# Interface mutations in a nanobody designed against MJ0173

A helical leucine, covered by aromatic side chains of the starting nanobody, marks the modelled binding site on MJ0173, a putative transcriptional regulatory protein from Methanocaldococcus jannaschii. All structures and changes in binding described here are computed, and none is measured.

Target sequence: MVEDSFLTDTQIKVLKLRKKGLTQEEIAKMLGTSRANISMIEKRAKENIKKAYNTIKIYNRIMAPLSIEIEEGTDVLEIPDIVFKKADEEGIKVKYNTLELIELIKENASEFIEKRTVKKKFKIYILENGDLDVGGS

Starting nanobody: EVQLLESGGGEVQPGGSLRLSCAASGFTFSEVLMSWYRQAPGKQREWVSVIYDSGSTHYAESVKGRFTISRDNAKNTLYLQMSSLRAEDTAVYYCAKFYFDDDMNYESYWGQGTLVTVKP

In silico complex, binder last:
């Protein structure tokens, strides 16, 4: 019944019981094991979820119709113009306006930006679903 | 003090044209990006177009090919040339300027708007 995934049946069971509000100790008693074992199962489940999410992110970036490199020294306020210009050249619709793009860049590219200036080059992807993603170069 | 004054609105037949103007003062007009927004009765304000200090322009998909944004930095004036007007273009049109601080937070400055009515 469970679809093929990176989560084991035991990992799924532990996650469900945690969502219901049970502590790791309570789950351990229910399953006849130690709290330390439940803690390890939950930790590995969370690691598997993170890896699966990163796998999908990487795939979506590979399939992205638009990929734009933003050079060090770029004024952050100019980034939406760069994005729109490249999207127009490629015939790709960007679903965000200028202000929305600035907010997304601020939220997703903060590690590459100091104040209003790009301190470390990065890439902007416009994904197939029209969403914006940011990654290192 | 930032001041933005829109003008040029009015009633027009479907397929007609209007040119909106926005007289700006209280800031260095040539150094900032300027935008047009619009708000139809009972709806949220929506973005229409932007023009950068460089002269680059971008448009909402609903107005691409029909509207042209421009600026005259010598006159501190922003323009919107509207053509092939449709009933759904009926709205109050606002000139907007956004000030961004060093942390990319912004304050918005709006004119009082000019009404464009496209007759049914």
């Amino acid at each position: 019944m469970v679809e093929d995934s990176f989560l084991t049946d035991t990992q799924i069971k532990v996650l469900k019981l945690r969502k219901k509000g049970l502590t790791q100790e309570e789950i351990a008693k229910m399953l006849g094991t130690s709290r330390a074992n439940i803690s390890m199962i939950e930790k590995r489940a969370k690691e598997n979820i993170k890896k699966a999410y990163n796998t999908i992110k990487i795939y979506n970036r590979i399939m992205a119709p638009l990929s734009i490199e933003i050079e060090e020294g770029t004024d952050v306020l100019e980034i939406p113009d760069i994005v729109f210009k490249k999207a127009d050249e490629e015939g790709i619709k960007v679903k965000y306006n200028t202000l929305e793009l600035i907010e997304l860049i601020k939220e997703n590219a903060s590690e590459f930006i100091e104040k209003r200036t790009v301190k470390k080059k990065f890439k902007i992807y416009i994904l197939e679903n029209g969403d914006l993603d940011v990654g290192g170069s | 003090e930032v001041q933005l004054l829109e003008s040029g609105g009015g009633e027009v037949q479907p397929g007609g044209s209007l040119r909106l103007s926005c007289a700006a003062s209280g800031f260095t007009f040539s150094e900032v990006l300027m935008s047009w927004y619009r708000q139809a009765p009972g709806k949220q304000r929506e973005w229409v177009s932007v023009i950068y200090d460089s002269g680059s322009t971008h448009y909402a998909e609903s107005v691409k090919g029909r509207f042209t944004i421009s600026r005259d930095n010598a006159k501190n004036t922003l323009y919107l040339q509207m053509s092939s007007l449709r009933a759904e273009d009926t709205a109050v049109y606002y000139c907007a300027k956004f000030y961004f601080d060093d942390d990319m937070n912004y304050e918005s400055y709006w004119g009082q708007g000019t009404l464009v009515t496209v007759k049914p």

Numbering is sequential along each chain and follows no antibody scheme. The leucine, target Leu99, forms a hydrophobic patch with Val76, Leu77 and Ile102 that receives the binder's CDR3. CDR2 hydrogen bonds to target Asp81, while the framework reaches target Asp88, Lys93 and Asn97. Each variant is built on and compared with the current lead, initially the starting design.

## Val50Leu and His58Asn

In CDR2, Val50 grazes target Thr98, while His58 hydrogen bonds to target Asp81 and rests against Phe84. The variant underperforms in silico and is set aside. It yields no reliable structure. Asparagine may lack the reach and flat surface of histidine, but the two mutations cannot be separated.

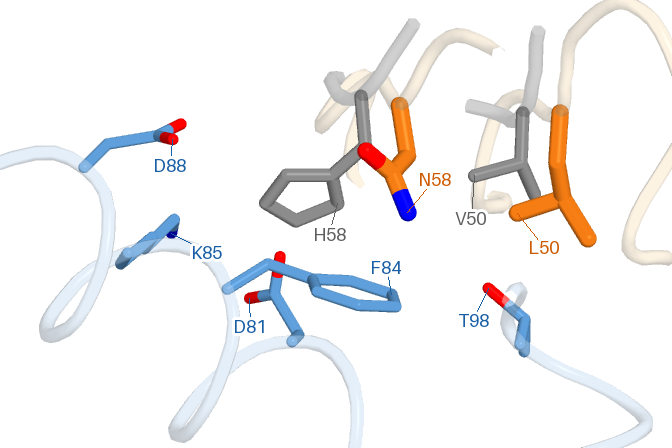
His58Asn and Val50Leu, with old side chains in gray, new ones in orange and target residues, including Asp81, Phe84 and Thr98, in blue. Throughout, dashed lines are the polar contacts of just the one model drawn; some don't hold up in repeat predictions, and the text doesn't count them.

## Phe98Leu

Phe98 of CDR3 lies against target Leu99. With leucine here, predicted affinity is essentially unchanged, and the current lead stands. The smaller side chain only brushes Leu99. Binder Tyr52 loses target Asp81, and binder His58 moves its hydrogen bond to target Thr98. An aliphatic residue appears tolerable at position 98.

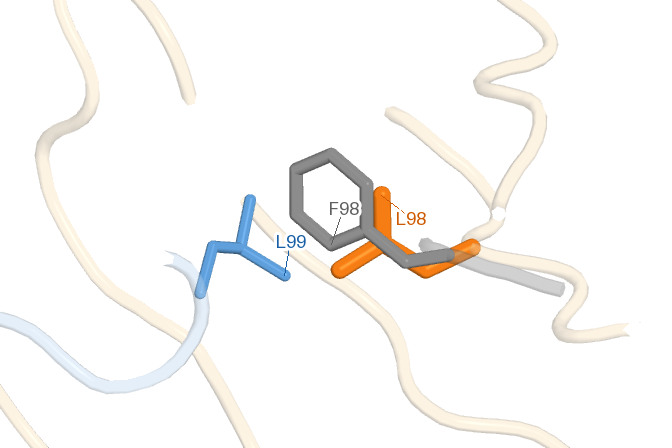
Phe98Leu beside target Leu99.

## Met104Gln

Met104 of CDR3 nestles among target Val76, Leu77, Lys106 and Arg116, and its backbone hydrogen bonds to Lys106. The variant performs comparably in silico and is not retained. Gln104 holds no lasting contact, and the nanobody shifts. Binder Tyr52 and Ser56 release target Asp81, while binder Leu33, Trp47 and Val50 settle against target Leu77, Thr98 and Leu99, respectively, which may compensate.

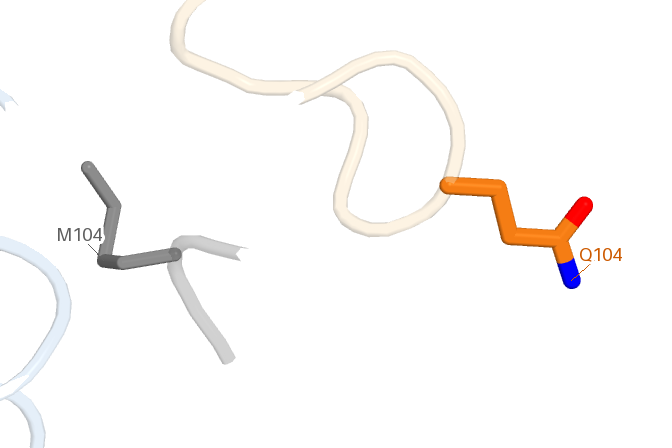
Met104Gln, with the old binder laid onto the new pose and no target residue near enough to draw.

## Val50Tyr

This mutation enlarges a CDR2 residue that only skims target Thr98. Predicted affinity stays level, so valine remains. Tyr50 packs against Thr98 and binder Asp102 gains a salt bridge to target Lys115. Losses elsewhere, including the contact of binder Phe100 with target Leu99, plausibly cancel these gains.

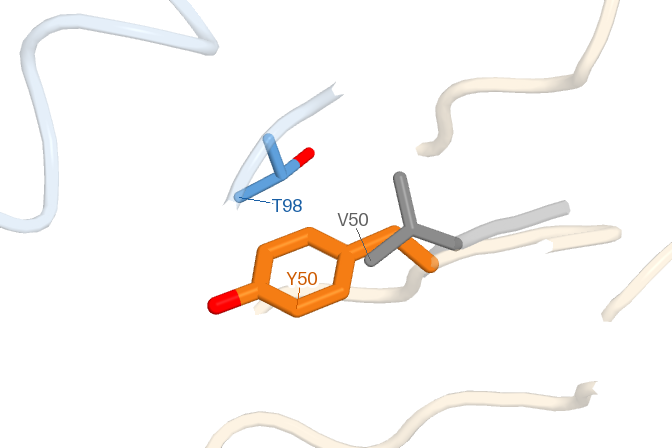
Val50Tyr beside target Thr98.

## Glu31Asn

Glu31 sits in CDR1 and makes no persistent contact with the target. Predicted affinity increases with asparagine, and this variant becomes the current lead. Asn31 also lacks a stable partner, so direct contacts do not explain the gain. Removing a negative charge may ease longer-range repulsion from acidic target residues.

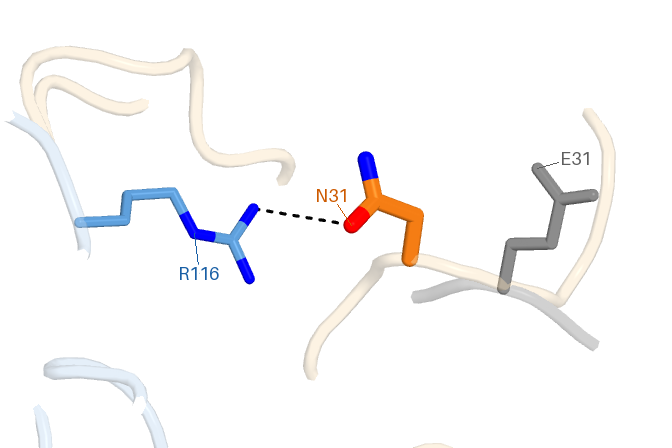
Glu31Asn near target Arg116, with the old binder laid onto the new pose.

## Asp102Tyr and Asp103Tyr

In CDR3, Asp102 lightly touches target Lys115 and Arg116, and Asp103 forms a salt bridge with Lys115. The double mutant matches the current lead in silico and is not kept. Tyr103 lies along Lys115, while the backbones of binder Tyr102 and Phe100 hydrogen bond to Arg116. These contacts may substitute for the lost charge pair.

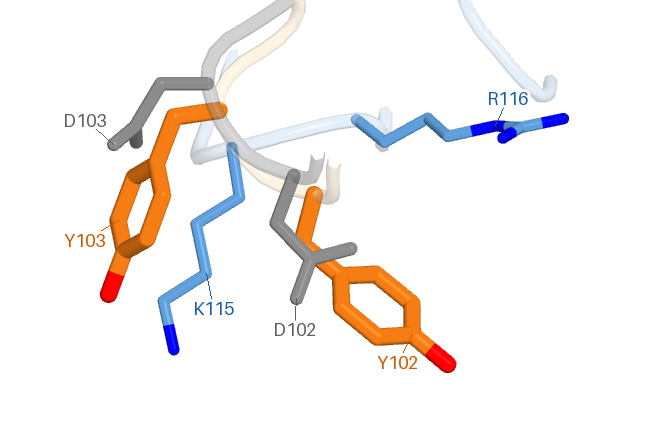
Asp102Tyr and Asp103Tyr beside target Lys115 and Arg116.

## Phe100Ala

Phe100 of CDR3 spans target Leu77, Leu99 and Ile102. On truncation to alanine, predicted affinity decreases, so phenylalanine stays. Ala100 retains only Leu77 from that patch, although its backbone hydrogen bonds to target Arg116. Binder Asn105 also loses its hydrogen bond to target Lys106. A methyl group probably covers too little of the hydrophobic surface.

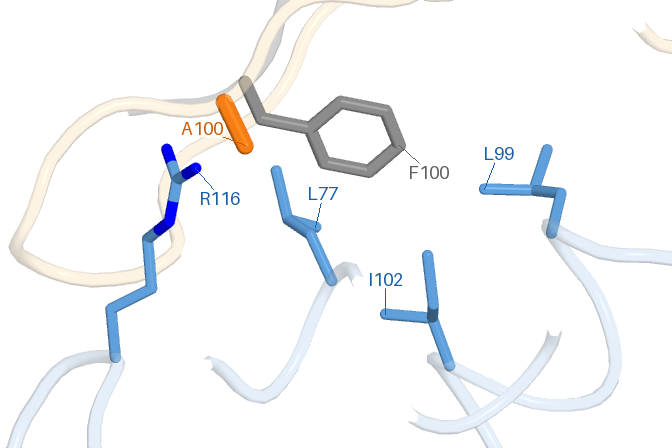
Phe100Ala among target Leu77, Leu99, Ile102 and Arg116.

## Asp102Met

Binder Asp102, at the fringe of target Lys115 and Arg116, is here mutated alone. No appreciable change in affinity is predicted, and the current lead is retained. Met102 forms a backbone-to-backbone hydrogen bond with Arg116. Such a bond needs no particular side chain, which may explain why tyrosine is tolerated too.

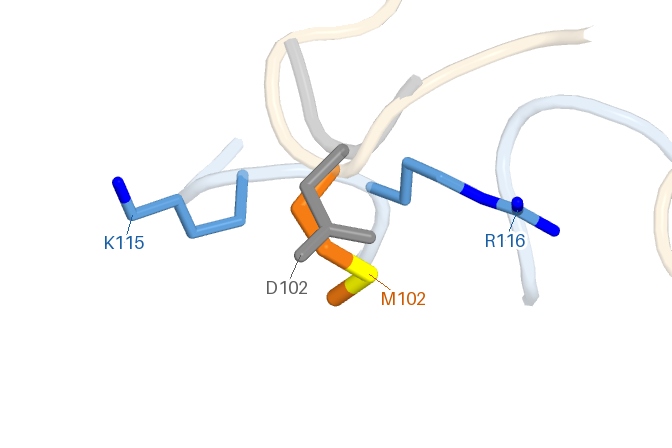
Asp102Met beside target Lys115 and Arg116.

## Tyr52Gln, Asp102Gln and Met104Gln

Tyr52 of CDR2 lies loosely by target Leu77, Glu78, Pro80, Asp81 and Thr98. In CDR3, Asp102 borders target Lys115 and Arg116, and Met104 packs against target Val76, Lys106 and Arg116. Predicted affinity decreases sharply, and the variant is dropped. No dependable pose emerges. Since single mutations at 102 and 104 are tolerated, either Tyr52Gln or the combination may be responsible.

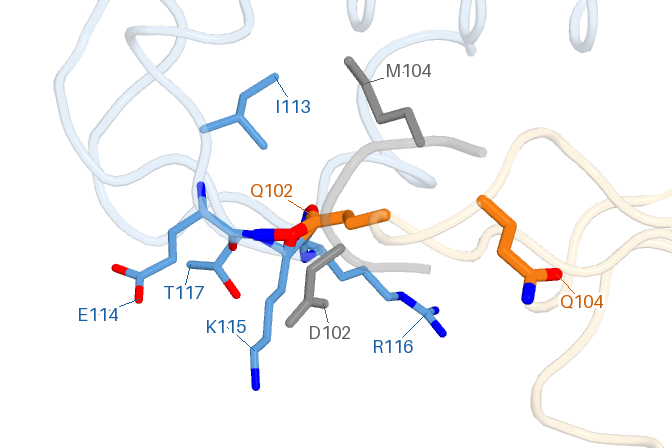
Met104Gln and Asp102Gln near target Ile113, Lys115 and Arg116, with the old binder laid onto the new pose.

## His58Met and Phe100Val

Binder His58 engages target Asp81 and Phe84, while binder Phe100 covers target Leu77, Leu99 and Ile102. This pair underperforms in silico by a wide margin and is discarded. Its placement is uncertain. Methionine cannot reproduce the histidine hydrogen bond and valine is smaller than phenylalanine, so separate parts of the interface may suffer together.

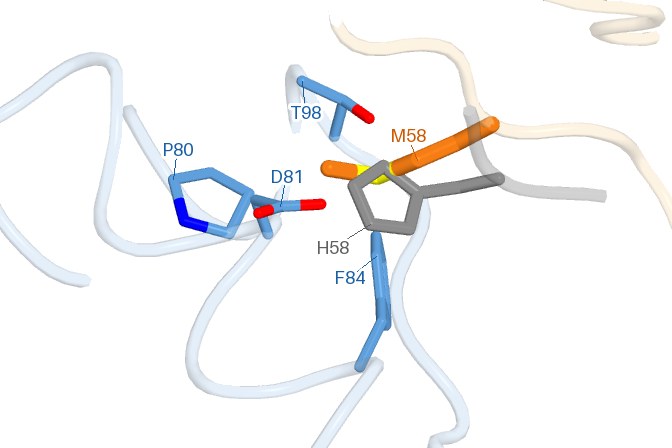
His58Met near target Pro80, Asp81, Phe84 and Thr98.

## Phe98Trp and Tyr106Trp

Phe98 and Tyr106 of CDR3 both press against target Leu99. With tryptophan at both positions, predicted affinity decreases greatly, and the original rings stay. The complex cannot be modelled with confidence. The larger indoles may crowd each other around the leucine, although neither is tested alone.

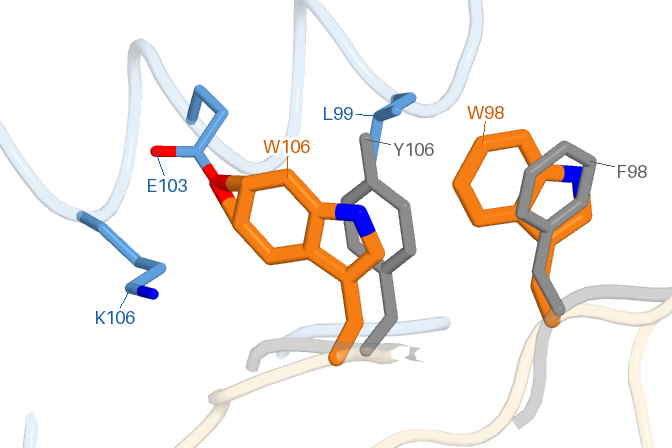
Phe98Trp and Tyr106Trp near target Leu99, Glu103 and Lys106.

## Asn31Asp

Asn31 of CDR1 has no stable target partner in the current lead. The aspartate variant underperforms in silico and is not adopted. Asp31 likewise makes no lasting contact. Binder Tyr106 gains a hydrogen bond to target Glu103, but binder Asp53 approaches the like-charged target Glu78. Both acids rank below asparagine at position 31, suggesting that charge matters more than length.

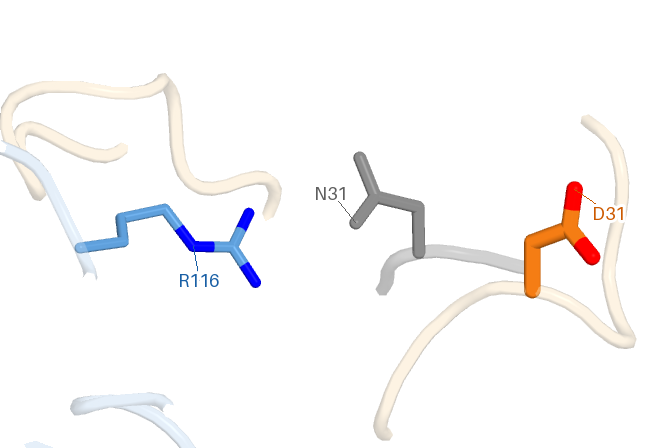
Asn31Asp near target Arg116.

## His58Met and Met104Arg

Binder His58 hydrogen bonds to target Asp81 and leans on Phe84, while binder Met104 sits among target Val76, Lys106 and Arg116. A large decrease in predicted affinity follows, leaving the current lead in place. No trustworthy contacts can be assigned. Arginine may suit these basic neighbours poorly, and the histidine hydrogen bond is again forfeited.

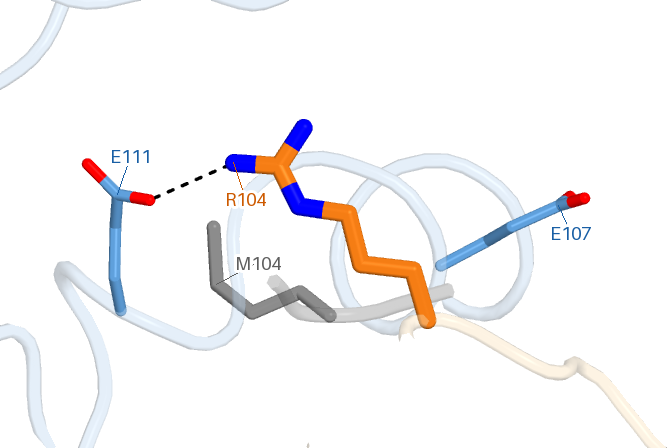
Met104Arg near target Glu107 and Glu111, with the old binder laid onto the new pose.

## Asn31Glu, Met104Phe and Tyr106Gly

Binder Asn31 has no steady partner, Met104 contacts target Val76, Lys106 and Arg116, and binder Tyr106 covers target Leu99. The triple mutant severely underperforms in silico and is rejected. Without a reliable pose, the cause remains open: the variant restores an acid at 31, places a rigid ring at 104 and removes the ring at 106.

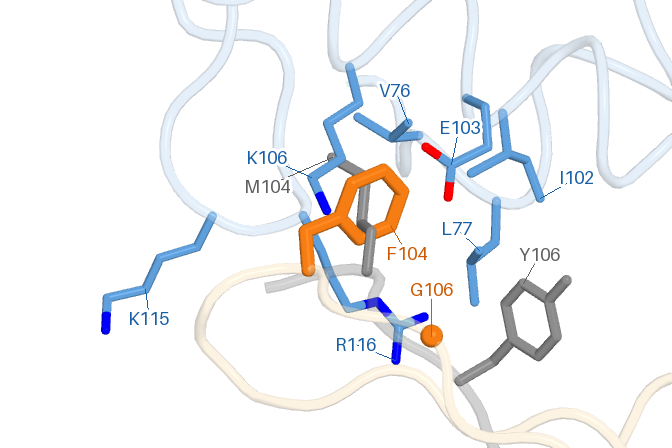
Met104Phe and Tyr106Gly near target Val76, Leu77, Ile102, Lys106 and Arg116.

## Leu33Phe and Met34Asp

In CDR1, Leu33 just reaches target Thr98, and Met34 has no consistent target contact. The variant outperforms the current lead in silico and replaces it. Phe33 packs against target Leu77, Thr98 and Ile102, and binder Tyr52 gains packing and a hydrogen bond with Thr98. Asp34 remains without a partner. Fuller coverage of the hydrophobic patch is a plausible reason, though neither mutation is isolated.

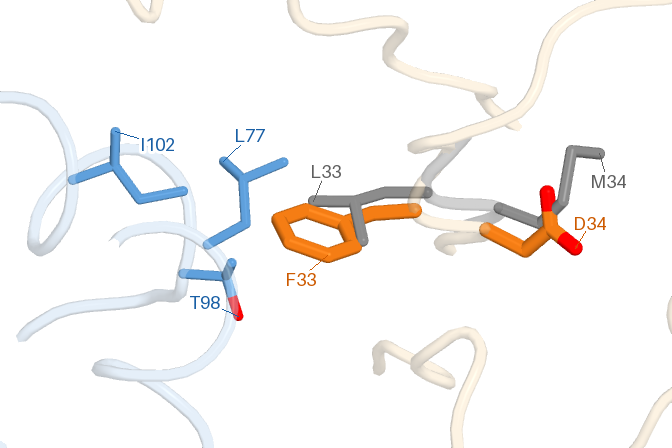
Leu33Phe and Met34Asp with target Leu77, Thr98 and Ile102.

## Phe33Trp and Tyr52Thr

Binder Phe33 covers target Leu77, Thr98 and Ile102, while binder Tyr52 contacts target Asp81 and hydrogen bonds to Thr98. Predicted affinity holds steady, and the pair is not carried forward. Trp33 additionally reaches target Leu99, but Thr52 has no lasting contact and binder Phe100 loses target Ile102. Binder Asp53 pairs with target Arg116 while nearing the acidic Glu78. Gains and losses seem to balance.

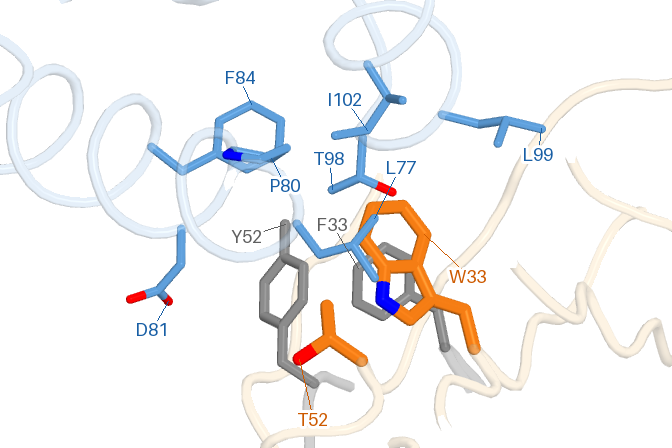
Phe33Trp and Tyr52Thr with target Leu77, Asp81, Thr98, Leu99 and Ile102.

## Tyr52Thr, Asp53Ile and Ser56Gly

Within CDR2, Tyr52 contacts target Asp81 and Thr98, Asp53 has no stable partner, and Ser56 hydrogen bonds to target Asp81 and Lys85. Predicted affinity increases slightly, and all three mutations are kept. Thr52 hydrogen bonds to and packs against Asp81, which Gly56 only grazes. Ile53 meets target Leu77, binder Ser54 hydrogen bonds to target Glu78, and binder Val50 closes on target Thr98. Exchanging an acid near Glu78 for a hydrophobic residue may help, but its share is unresolved.

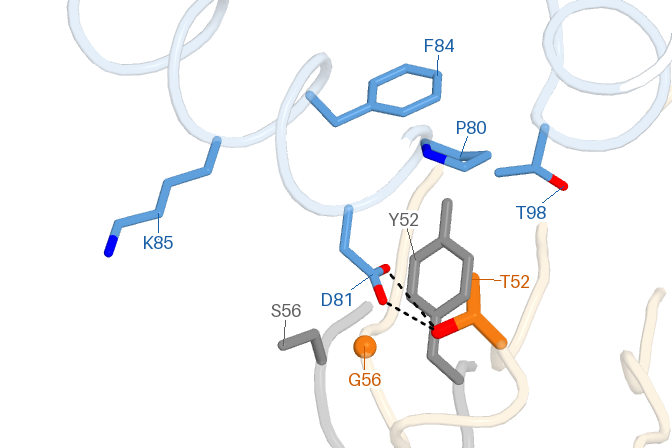
Tyr52Thr and Ser56Gly near target Pro80, Asp81, Phe84, Lys85 and Thr98.

## The resulting design

This last variant ranks best overall and far outperforms the starting design in silico. It carries Glu31Asn, Leu33Phe, Met34Asp, Tyr52Thr, Asp53Ile and Ser56Gly, and its interface is predicted with moderate confidence.

Final sequence: EVQLLESGGGEVQPGGSLRLSCAASGFTFSNVFDSWYRQAPGKQREWVSVITISGGTHYAESVKGRFTISRDNAKNTLYLQMSSLRAEDTAVYYCAKFYFDDDMNYESYWGQGTLVTVKP

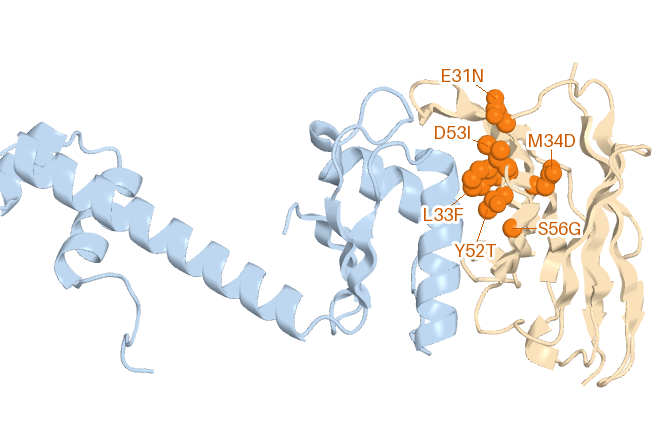
The final complex, with the target in pale blue, the binder in pale orange and side chains that differ from the start as orange spheres.

## What the predictions favor

The predictions favor aromatic cover over target Leu77, Leu99 and Ile102, supplied by binder Phe33, Phe98, Phe100 and Tyr106 and bordered by Ile53. The evidence for a large side chain is clearest at position 100, whereas 98 tolerates leucine. Target Asp81 is met by hydrogen-bonding side chains, binder Thr52 and His58. Every variant replacing His58 underperforms in silico, though each carries a second mutation.

At binder position 31, the predictions prefer neutral asparagine, which hydrogen bonds to target Arg116 in the final model. Binder positions 102 to 104, facing target Lys106, Lys115 and Arg116, are more permissive. The changes to avoid are an acid at 31, a small residue at 100, paired tryptophans at 98 and 106, and combinations that give up His58 or Met104 together with another established contact.